The target is an HhH-GPD domain-containing protein from a Hydrogenothermaceae bacterium.

Target sequence: MEDLVSLPGVGRKTASVVLGNYFNIPSIAVDTHVNRVSRRLGLTSEEKTDKIEFELMKIIPKDEWIFFSNSLILHGRYICKSKKPDCLNCDFNKLCPSKNLYL

Starting minibinder: SLMARRNRLEDAAIRILDSDAATEEKLREVTRLIAEGEALSREIRRVIEEVPGAPQRYYSALYFLQSSLEELRDWKAELEEILAAEANQ

Structure prediction before any mutation:
């Protein structure tokens, strides 16, 4: 919850609307972090944003969509970065099929 | 639509961030995508401001678009540093 308010470029009204609609989000929004992390973790083999969205919506329970998206954004920003992902500090290290590419 | 434009911008961002393109090509494309994303952000904000009770998808789109723009801006700064270092060698 606090993480949404702390994101750069996000106004308090925008964050409040997303939080207030937690169970009513119509889709999983896919940005660069969600795209990268979901592909690296093997949750999808798709590359296009709309196809990744569709696949993730099939496997993630609807009441977890906003938590999932926000968790992947933060993970992709601070841990599973585009360059030099921090796989040694990654909580998904043991199950991640991509870790051998970056260790 | 604004949502389709966001999807195309996100796809293009992933493509260039993941590519083996030369530093100068990456910088040109990242710079272009930032400009497009900023323009798109302004259009989405305009819809939110002009339409009482704008659909939640516009707020979500703005939120996630800003997240991607921040990554692109970080990359742009890094690419500029790389080119500056190469010019001094």
């Amino acid at each position: 919850m606090e993480d949404l308010v702390s994101l750069p470029g996000v106004g308090r009204k925008t964050a409040s609307v997303v939080l207030g609609n937690y169970f009513n989000i119509p889709s999983i929004a896919v940005d660069t972090h969600v795209n990268r992390v979901s592909r690296r973790l093997g949750l999808t083999s798709e590359e296009k944003t709309d196809k990744i969205e569709f696949e993730l919506m099939k496997i993630i329970p609807k009441d977890e969509w906003i938590f999932f998206s926000n968790s992947l954004i933060l993970h992709g920003r601070y841990i599973c970065k585009s360059k030099k992902p921090d796989c040694l500090n990654c909580d998904f290290n043991k199950l991640c099929p991509s870790k051998n590419l970056y260790l | 639509s604004l949502m389709a434009r966001r999807n195309r911008l996100e796809d293009a961002a992933i493509r260039i961030l993941d590519s083996d393109a030369a530093t100068e090509e990456k910088l040109r494309e990242v710079t272009r995508l930032i400009a497009e994303g900023e323009a798109l952000s302004r259009e989405i904000r305009r819809v939110i401001e002009e339409v009482p009770g704008a659909p939640q998808r516009y707020y979500s789109a703005l939120y996630f678009l800003q997240s991607s723009l921040e990554e692109l801006r970080d990359w742009k700064a890094e690419l500029e540093e790389i080119l500056a270092a190469e010019a001094n060698q």

All structures and outcomes described here were predicted by a model, and none was checked by experiment.

## Mutant 1: Helices 1 and 3

E10F/D11R/Y59S/F64H came out far behind the starting design in the prediction, with no reliable binding mode. On binder helix 1, E10 and D11 had hydrogen-bonded to the target backbone at T32 and T49, respectively. On helix 3, Y59 had rested against target V17, and F64 against target A29, S69 and I73. Removing both carboxylates along with hydrophobic surface probably cost too much, though no single substitution could be blamed.

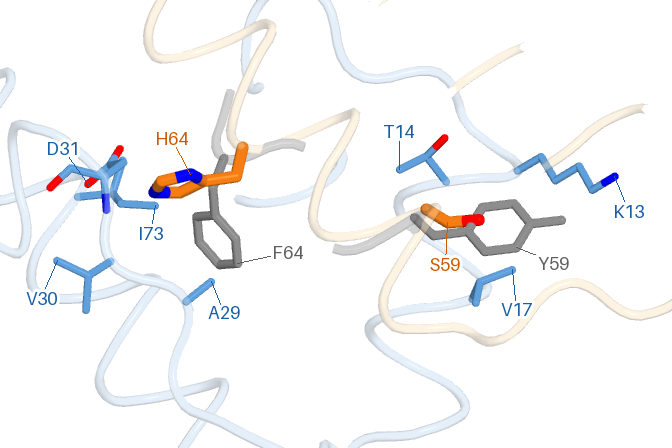
F64H and Y59S on the earlier pose near target V17, A29 and I73, with old side chains gray, new ones orange and target residues blue. These views use one predicted model apiece and draw its polar contacts as dashes; the text counts only contacts that most of the models share.

## Mutant 2: Aspartates in helix 3

Predicted affinity was much lower for F64D/S68D, which the model could not place with confidence. Binder F64 had covered a largely nonpolar patch, and S68 had hydrogen-bonded to the backbone of target T32. Aspartates here may have been costly to bury, especially near the target's own D31.

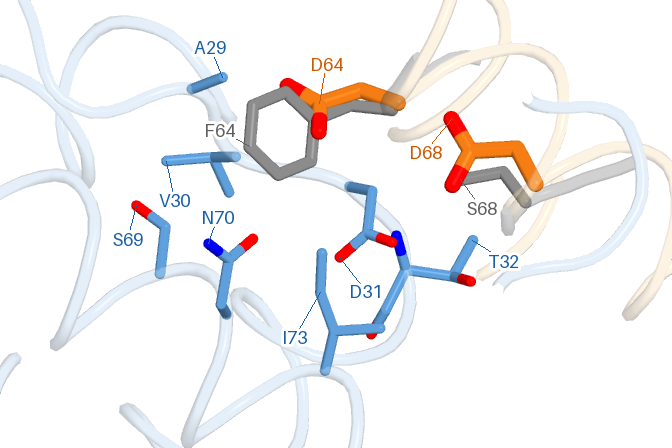
F64D and S68D on the earlier pose, with target A29, D31, T32 and I73.

## Mutant 3: Position 14

I14V was predicted to improve binding and became the baseline. Valine lay against target T32 and N35, just as isoleucine had. A side chain one carbon smaller may have fitted more easily, but the unchanged contacts did not explain the gain.

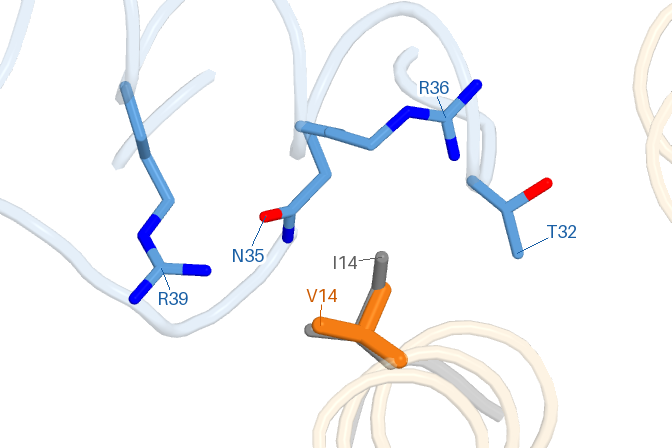
I14V beside target T32, N35, R36 and R39.

## Mutant 4: Position 10

E10S was far less likely to bind, by the model, and yielded no dependable complex. The glutamate had leaned on target D31 and hydrogen-bonded to the backbone of target T32. Serine was presumably too short to reach, suggesting that this binding mode relied on that anchor.

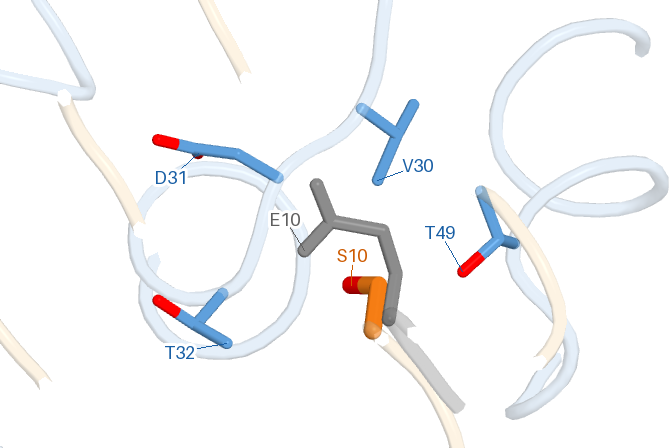
E10S on the earlier pose, with target V30, D31, T32 and T49.

## Mutant 5: Polar positions

N7D/D11A/D18M/S67G was predicted to impair binding severely, leaving the pose uncertain. Binder N7 had only grazed target T49 and D50, but the others had definite partners: D11 hydrogen-bonded to target T49, D18 paired with target R39, and S67 hydrogen-bonded to target D31 and H33. The replacements lacked the groups for those bonds, and glycine also tends to destabilize helices.

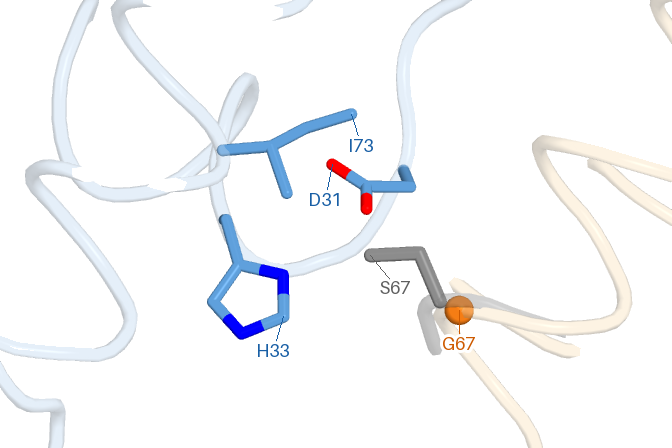
S67G on the earlier pose, with target D31, H33 and I73.

## Mutant 6: Positions 9 and 23

L9Y/T23D came out ahead in the prediction, and both substitutions were carried forward. Neither position, in helix 1 and the following loop respectively, touched the target consistently before or after. Binder Y63 did gain a contact with target A15, so the benefit may have been indirect, but it could not be assigned to either substitution.

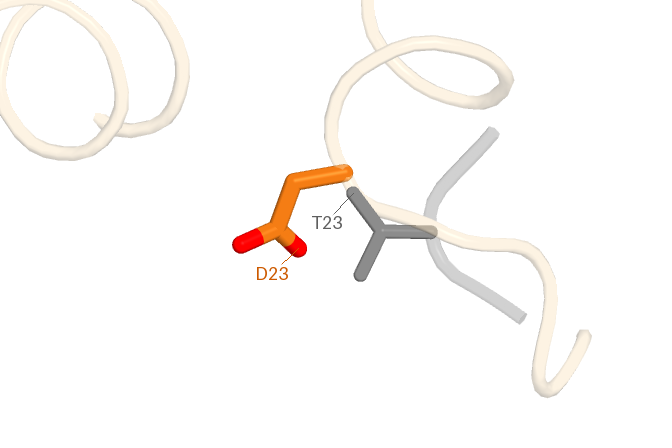
T23D, with no target residue near enough to be drawn.

## Mutant 7: Positions 13 and 56

With A13Q/Q56E, predicted affinity fell far below the baseline and no convincing pose emerged. Binder A13 had just brushed target T32, while Q56 had rested on target N21. A longer side chain at 13 might have crowded the interface, or a charge at 56 might have been unwelcome.

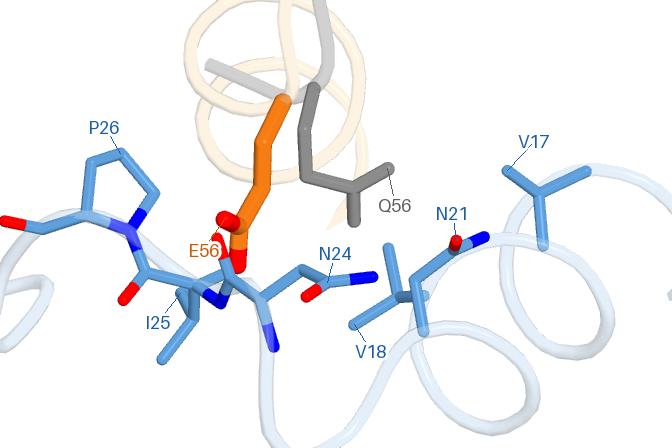
Q56E on the earlier pose, with target V17, N21 and P26.

## Mutant 8: Positions 11 and 56

D11S/Q56V also fell far behind in the prediction, without a trustworthy pose. Binder D11 had lain against target K48 and bonded to both the backbone and side chain of target T49. Serine offered less reach and no charge, while valine, shorter and branched, may have missed the contact that Q56 made with target N21.

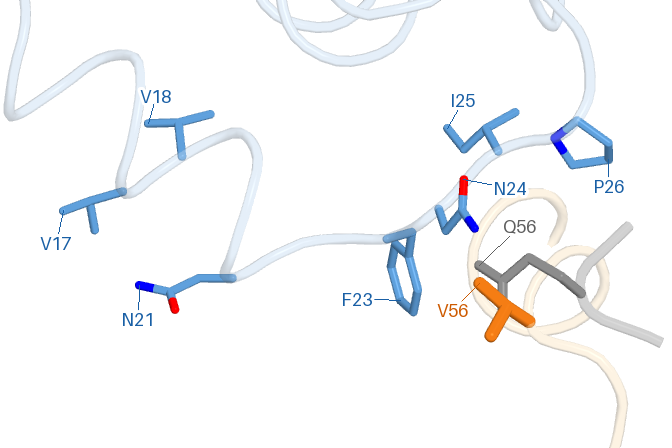
Q56V with target V17, N21, N24 and P26.

## Mutant 9: Nonpolar and polar contacts

The model rated L17S/Y63K/S67A/E78Q much less likely to bind and found no secure placement. Binder Y63 had nestled among target L7, V10, T14, A15 and V18, and L17 had covered target T32. S67 had bonded to target D31 and H33, whereas E78 scarcely reached target K83. Losing nonpolar contacts and the serine hydroxyl together was a plausible cause.

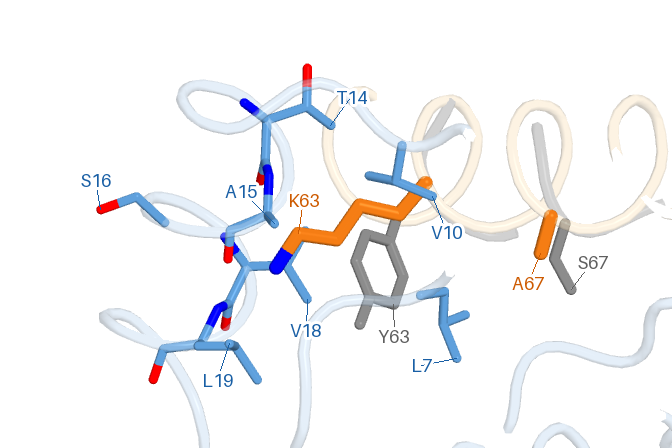
Y63K and S67A on the earlier pose, with target L7, V10, A15 and V18.

## Mutant 10: Position 86

E86Q left predicted affinity essentially unchanged and was not kept. Near the end of binder helix 3, neither side chain made lasting contact with the target, so the charge probably mattered little.

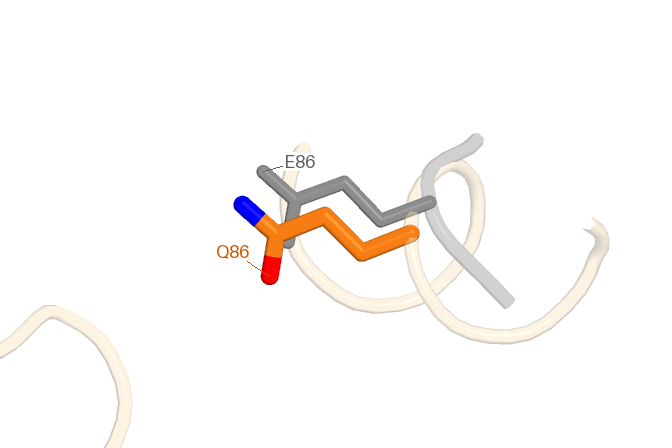
E86Q, with no target residue within drawing range.

## Mutant 11: Position 6

R6Y was predicted to impair binding greatly. Arginine had hydrogen-bonded to the backbone of target V30, but tyrosine found no steady partner. Binder Y63 also lost contact with target V10, A15 and V18, suggesting that the long, flexible arginine had helped to seat the wider interface.

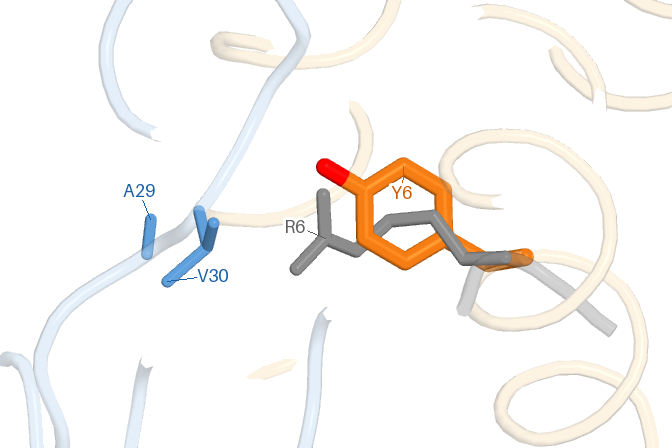
R6Y beside target A29 and V30.

## Mutant 12: Position 70

Predicted affinity dropped sharply with E70N. Glutamate had lain against target P8 and G9, which the shorter, neutral asparagine no longer held. Binder Y59 also came away from target V17, and Y63 from target L7 and V10. A small polar substitution thus appeared to loosen hydrophobic contacts further along helix 3.

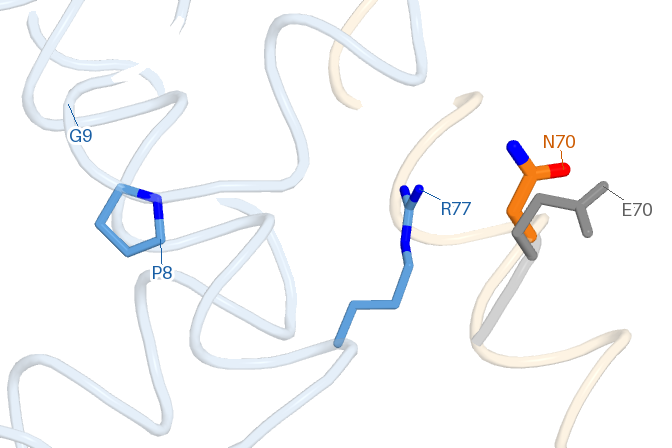
E70N with target P8, G9 and R77.

## Mutant 13: Positions 66 and 71

Q66I/E71Y came out far behind in the prediction, with its placement unresolved. Binder Q66 had touched target G9, while E71 had hydrogen-bonded to target T32 and H33 and formed a salt bridge with target R36. Tyrosine could not replace that charge pairing, although the branched isoleucine may also have contributed.

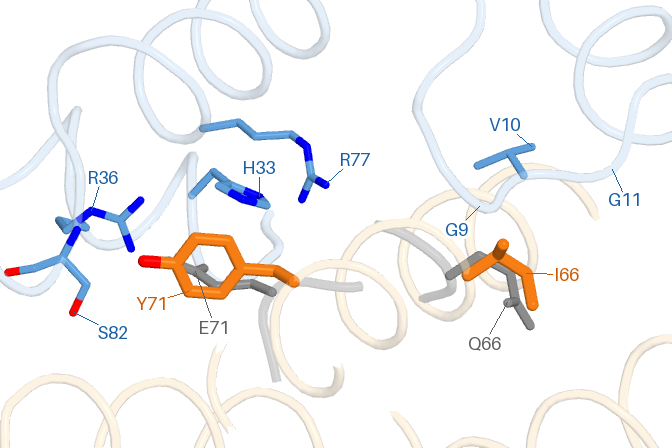
E71Y and Q66I on the earlier pose, with target G9, H33 and R36.

## Mutant 14: Substitutions in each helix

N7K/K26A/A39Y/Y63R was more likely to bind, by the model, and became the baseline, with a shifted pose. Binder K7 formed a salt bridge with target D50, which asparagine had hardly reached. R63 left the tyrosine's hydrophobic site around target V10, instead resting on target A29 and hydrogen-bonding to target N70. Positions 26 and 39, in helix 2, remained without steady target contacts.

Unchanged binder residues also switched partners. R6 paired with target D50, and D11 traded its bond to the target T49 backbone for a salt bridge with target K48. E10 released target D31 and T32 and sat near the like-charged D50. The new charge pairs may have outweighed these losses, but no substitution was tested alone. Lysine at 63 had been part of the unfavorable mutant 9, so positive charge there was no guarantee.

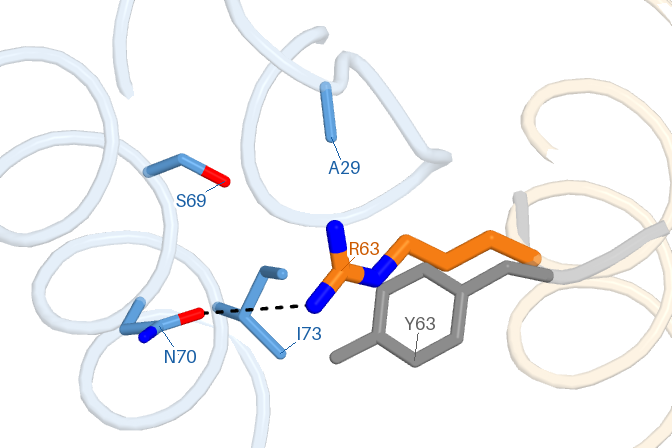
Y63R, with the old binder laid onto the new pose, near target A29, S69, N70 and I73.

## Mutant 15: Charged positions

R6L/E10L/E70K/E71Q had far lower predicted affinity and no well-defined pose. Leucine at 10 removed a likely repulsion from target D50, but the other substitutions eliminated salt bridges from binder R6, E70 and E71 to target D50, R77 and R36, respectively. Any relief was presumably overwhelmed, particularly with a lysine now at the position facing target R77.

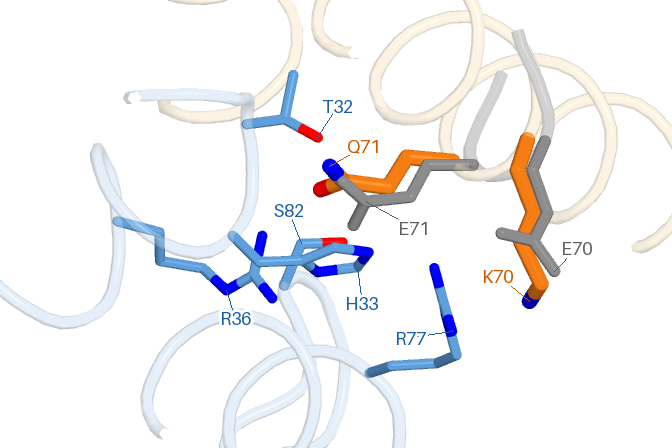
E71Q and E70K on the earlier pose, with target H33, R36 and R77.

## Mutant 16: Side-chain size

V14I/L17K/S67F/E71D was predicted to impair binding heavily, and no credible complex formed. Binder V14 had contacted target N35, and L17 target T32. Phenylalanine at 67 put a bulky ring where serine had bonded to target D31, while aspartate at 71 kept the charge but may have fallen short of target R36. Restoring I14 also undid an earlier favorable substitution.

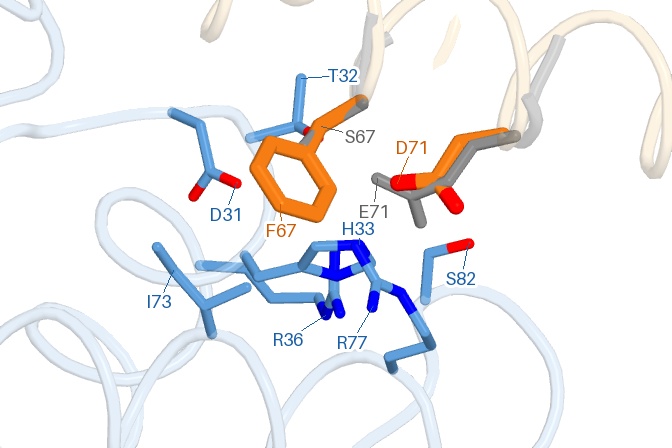
E71D and S67F on the earlier pose, with target D31, H33 and R36.

## Mutant 17: Position 71

E71K alone made the design far less likely to bind, by the model, which could not settle on a pose. The glutamate had hydrogen-bonded to target T32 and S82, lain against target H33 and paired with target R36. Lysine probably turned that attraction into repulsion. Together with the mutants carrying tyrosine, glutamine or aspartate here, this suggested a need for both negative charge and reach.

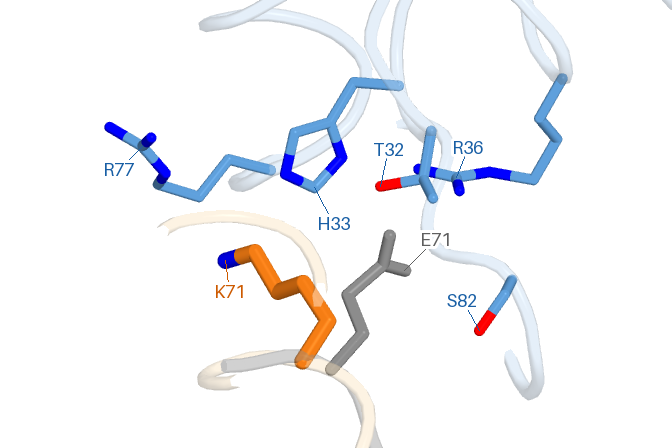
E71K on the earlier pose, with target T32, H33, R36 and S82.

## Mutant 18: Position 64

F64Y came out behind in the prediction, and the pose shifted. Phenylalanine had rested on target D31 and T32; tyrosine instead met target A29, S69 and I73. Binder K7 gained a salt bridge with target E53, but R6 and D11 lost theirs with target D50 and K48. The added hydroxyl may have been hard to accommodate in the baseline arrangement.

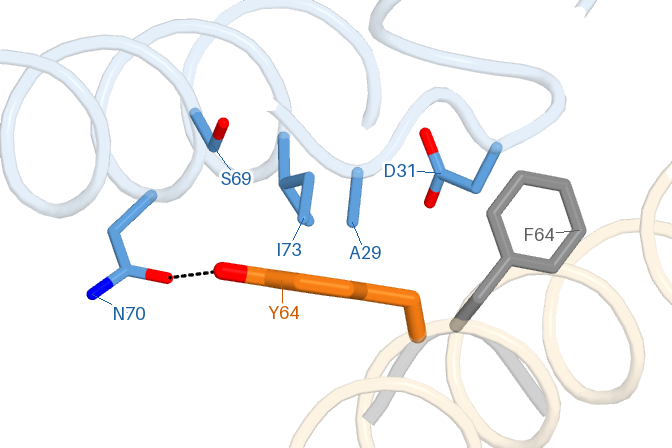
F64Y, with the old binder laid onto the new pose, near target A29, D31, S69 and I73.

## What the predictions favored

The best design was mutant 14, carrying N7K/L9Y/I14V/T23D/K26A/A39Y/Y63R. It had a confidently modelled interface and came out far ahead of the starting design in the prediction.

Final sequence: SLMARRKRYEDAAVRILDSDAADEEALREVTRLIAEGEYLSREIRRVIEEVPGAPQRYYSALRFLQSSLEELRDWKAELEEILAAEANQ

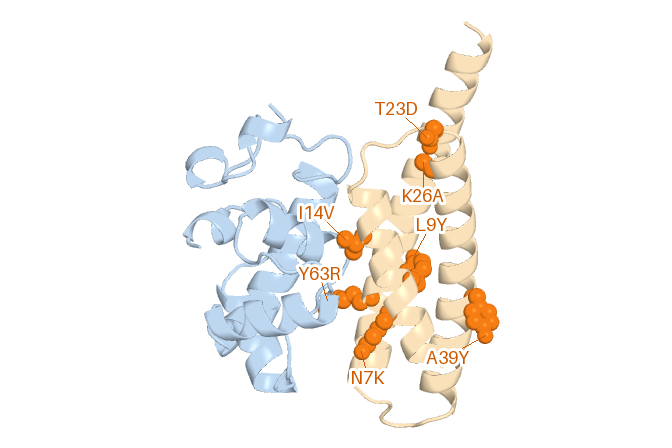
The final complex, with the target pale blue, the binder pale orange and side chains differing from the start as orange spheres.

The predictions favored complementary charges on binder helices 1 and 3. Basic R6 and K7 faced target D50, while acidic D11, D18, E70, E71 and E78 met target K48, R39, R77, R36 and K84, respectively. Single substitutions supported keeping E71 and, in the earlier pose, R6, E10 and E70.

Among these charges, the model preferred compact valine at binder position 14 against target N35, and phenylalanine over tyrosine at 64. Binder L17 covered target T32, small polar S67 bonded to target D31, and R63 reached target N70, though their individual contributions were not isolated. Binder W75 and the backbone around the end of helix 1 held target K83.

The predictions argued against reversing the charge at binder position 71, shortening the glutamates at 10 or 70, placing tyrosine at 6, making position 64 more polar, or stripping several polar anchors at once.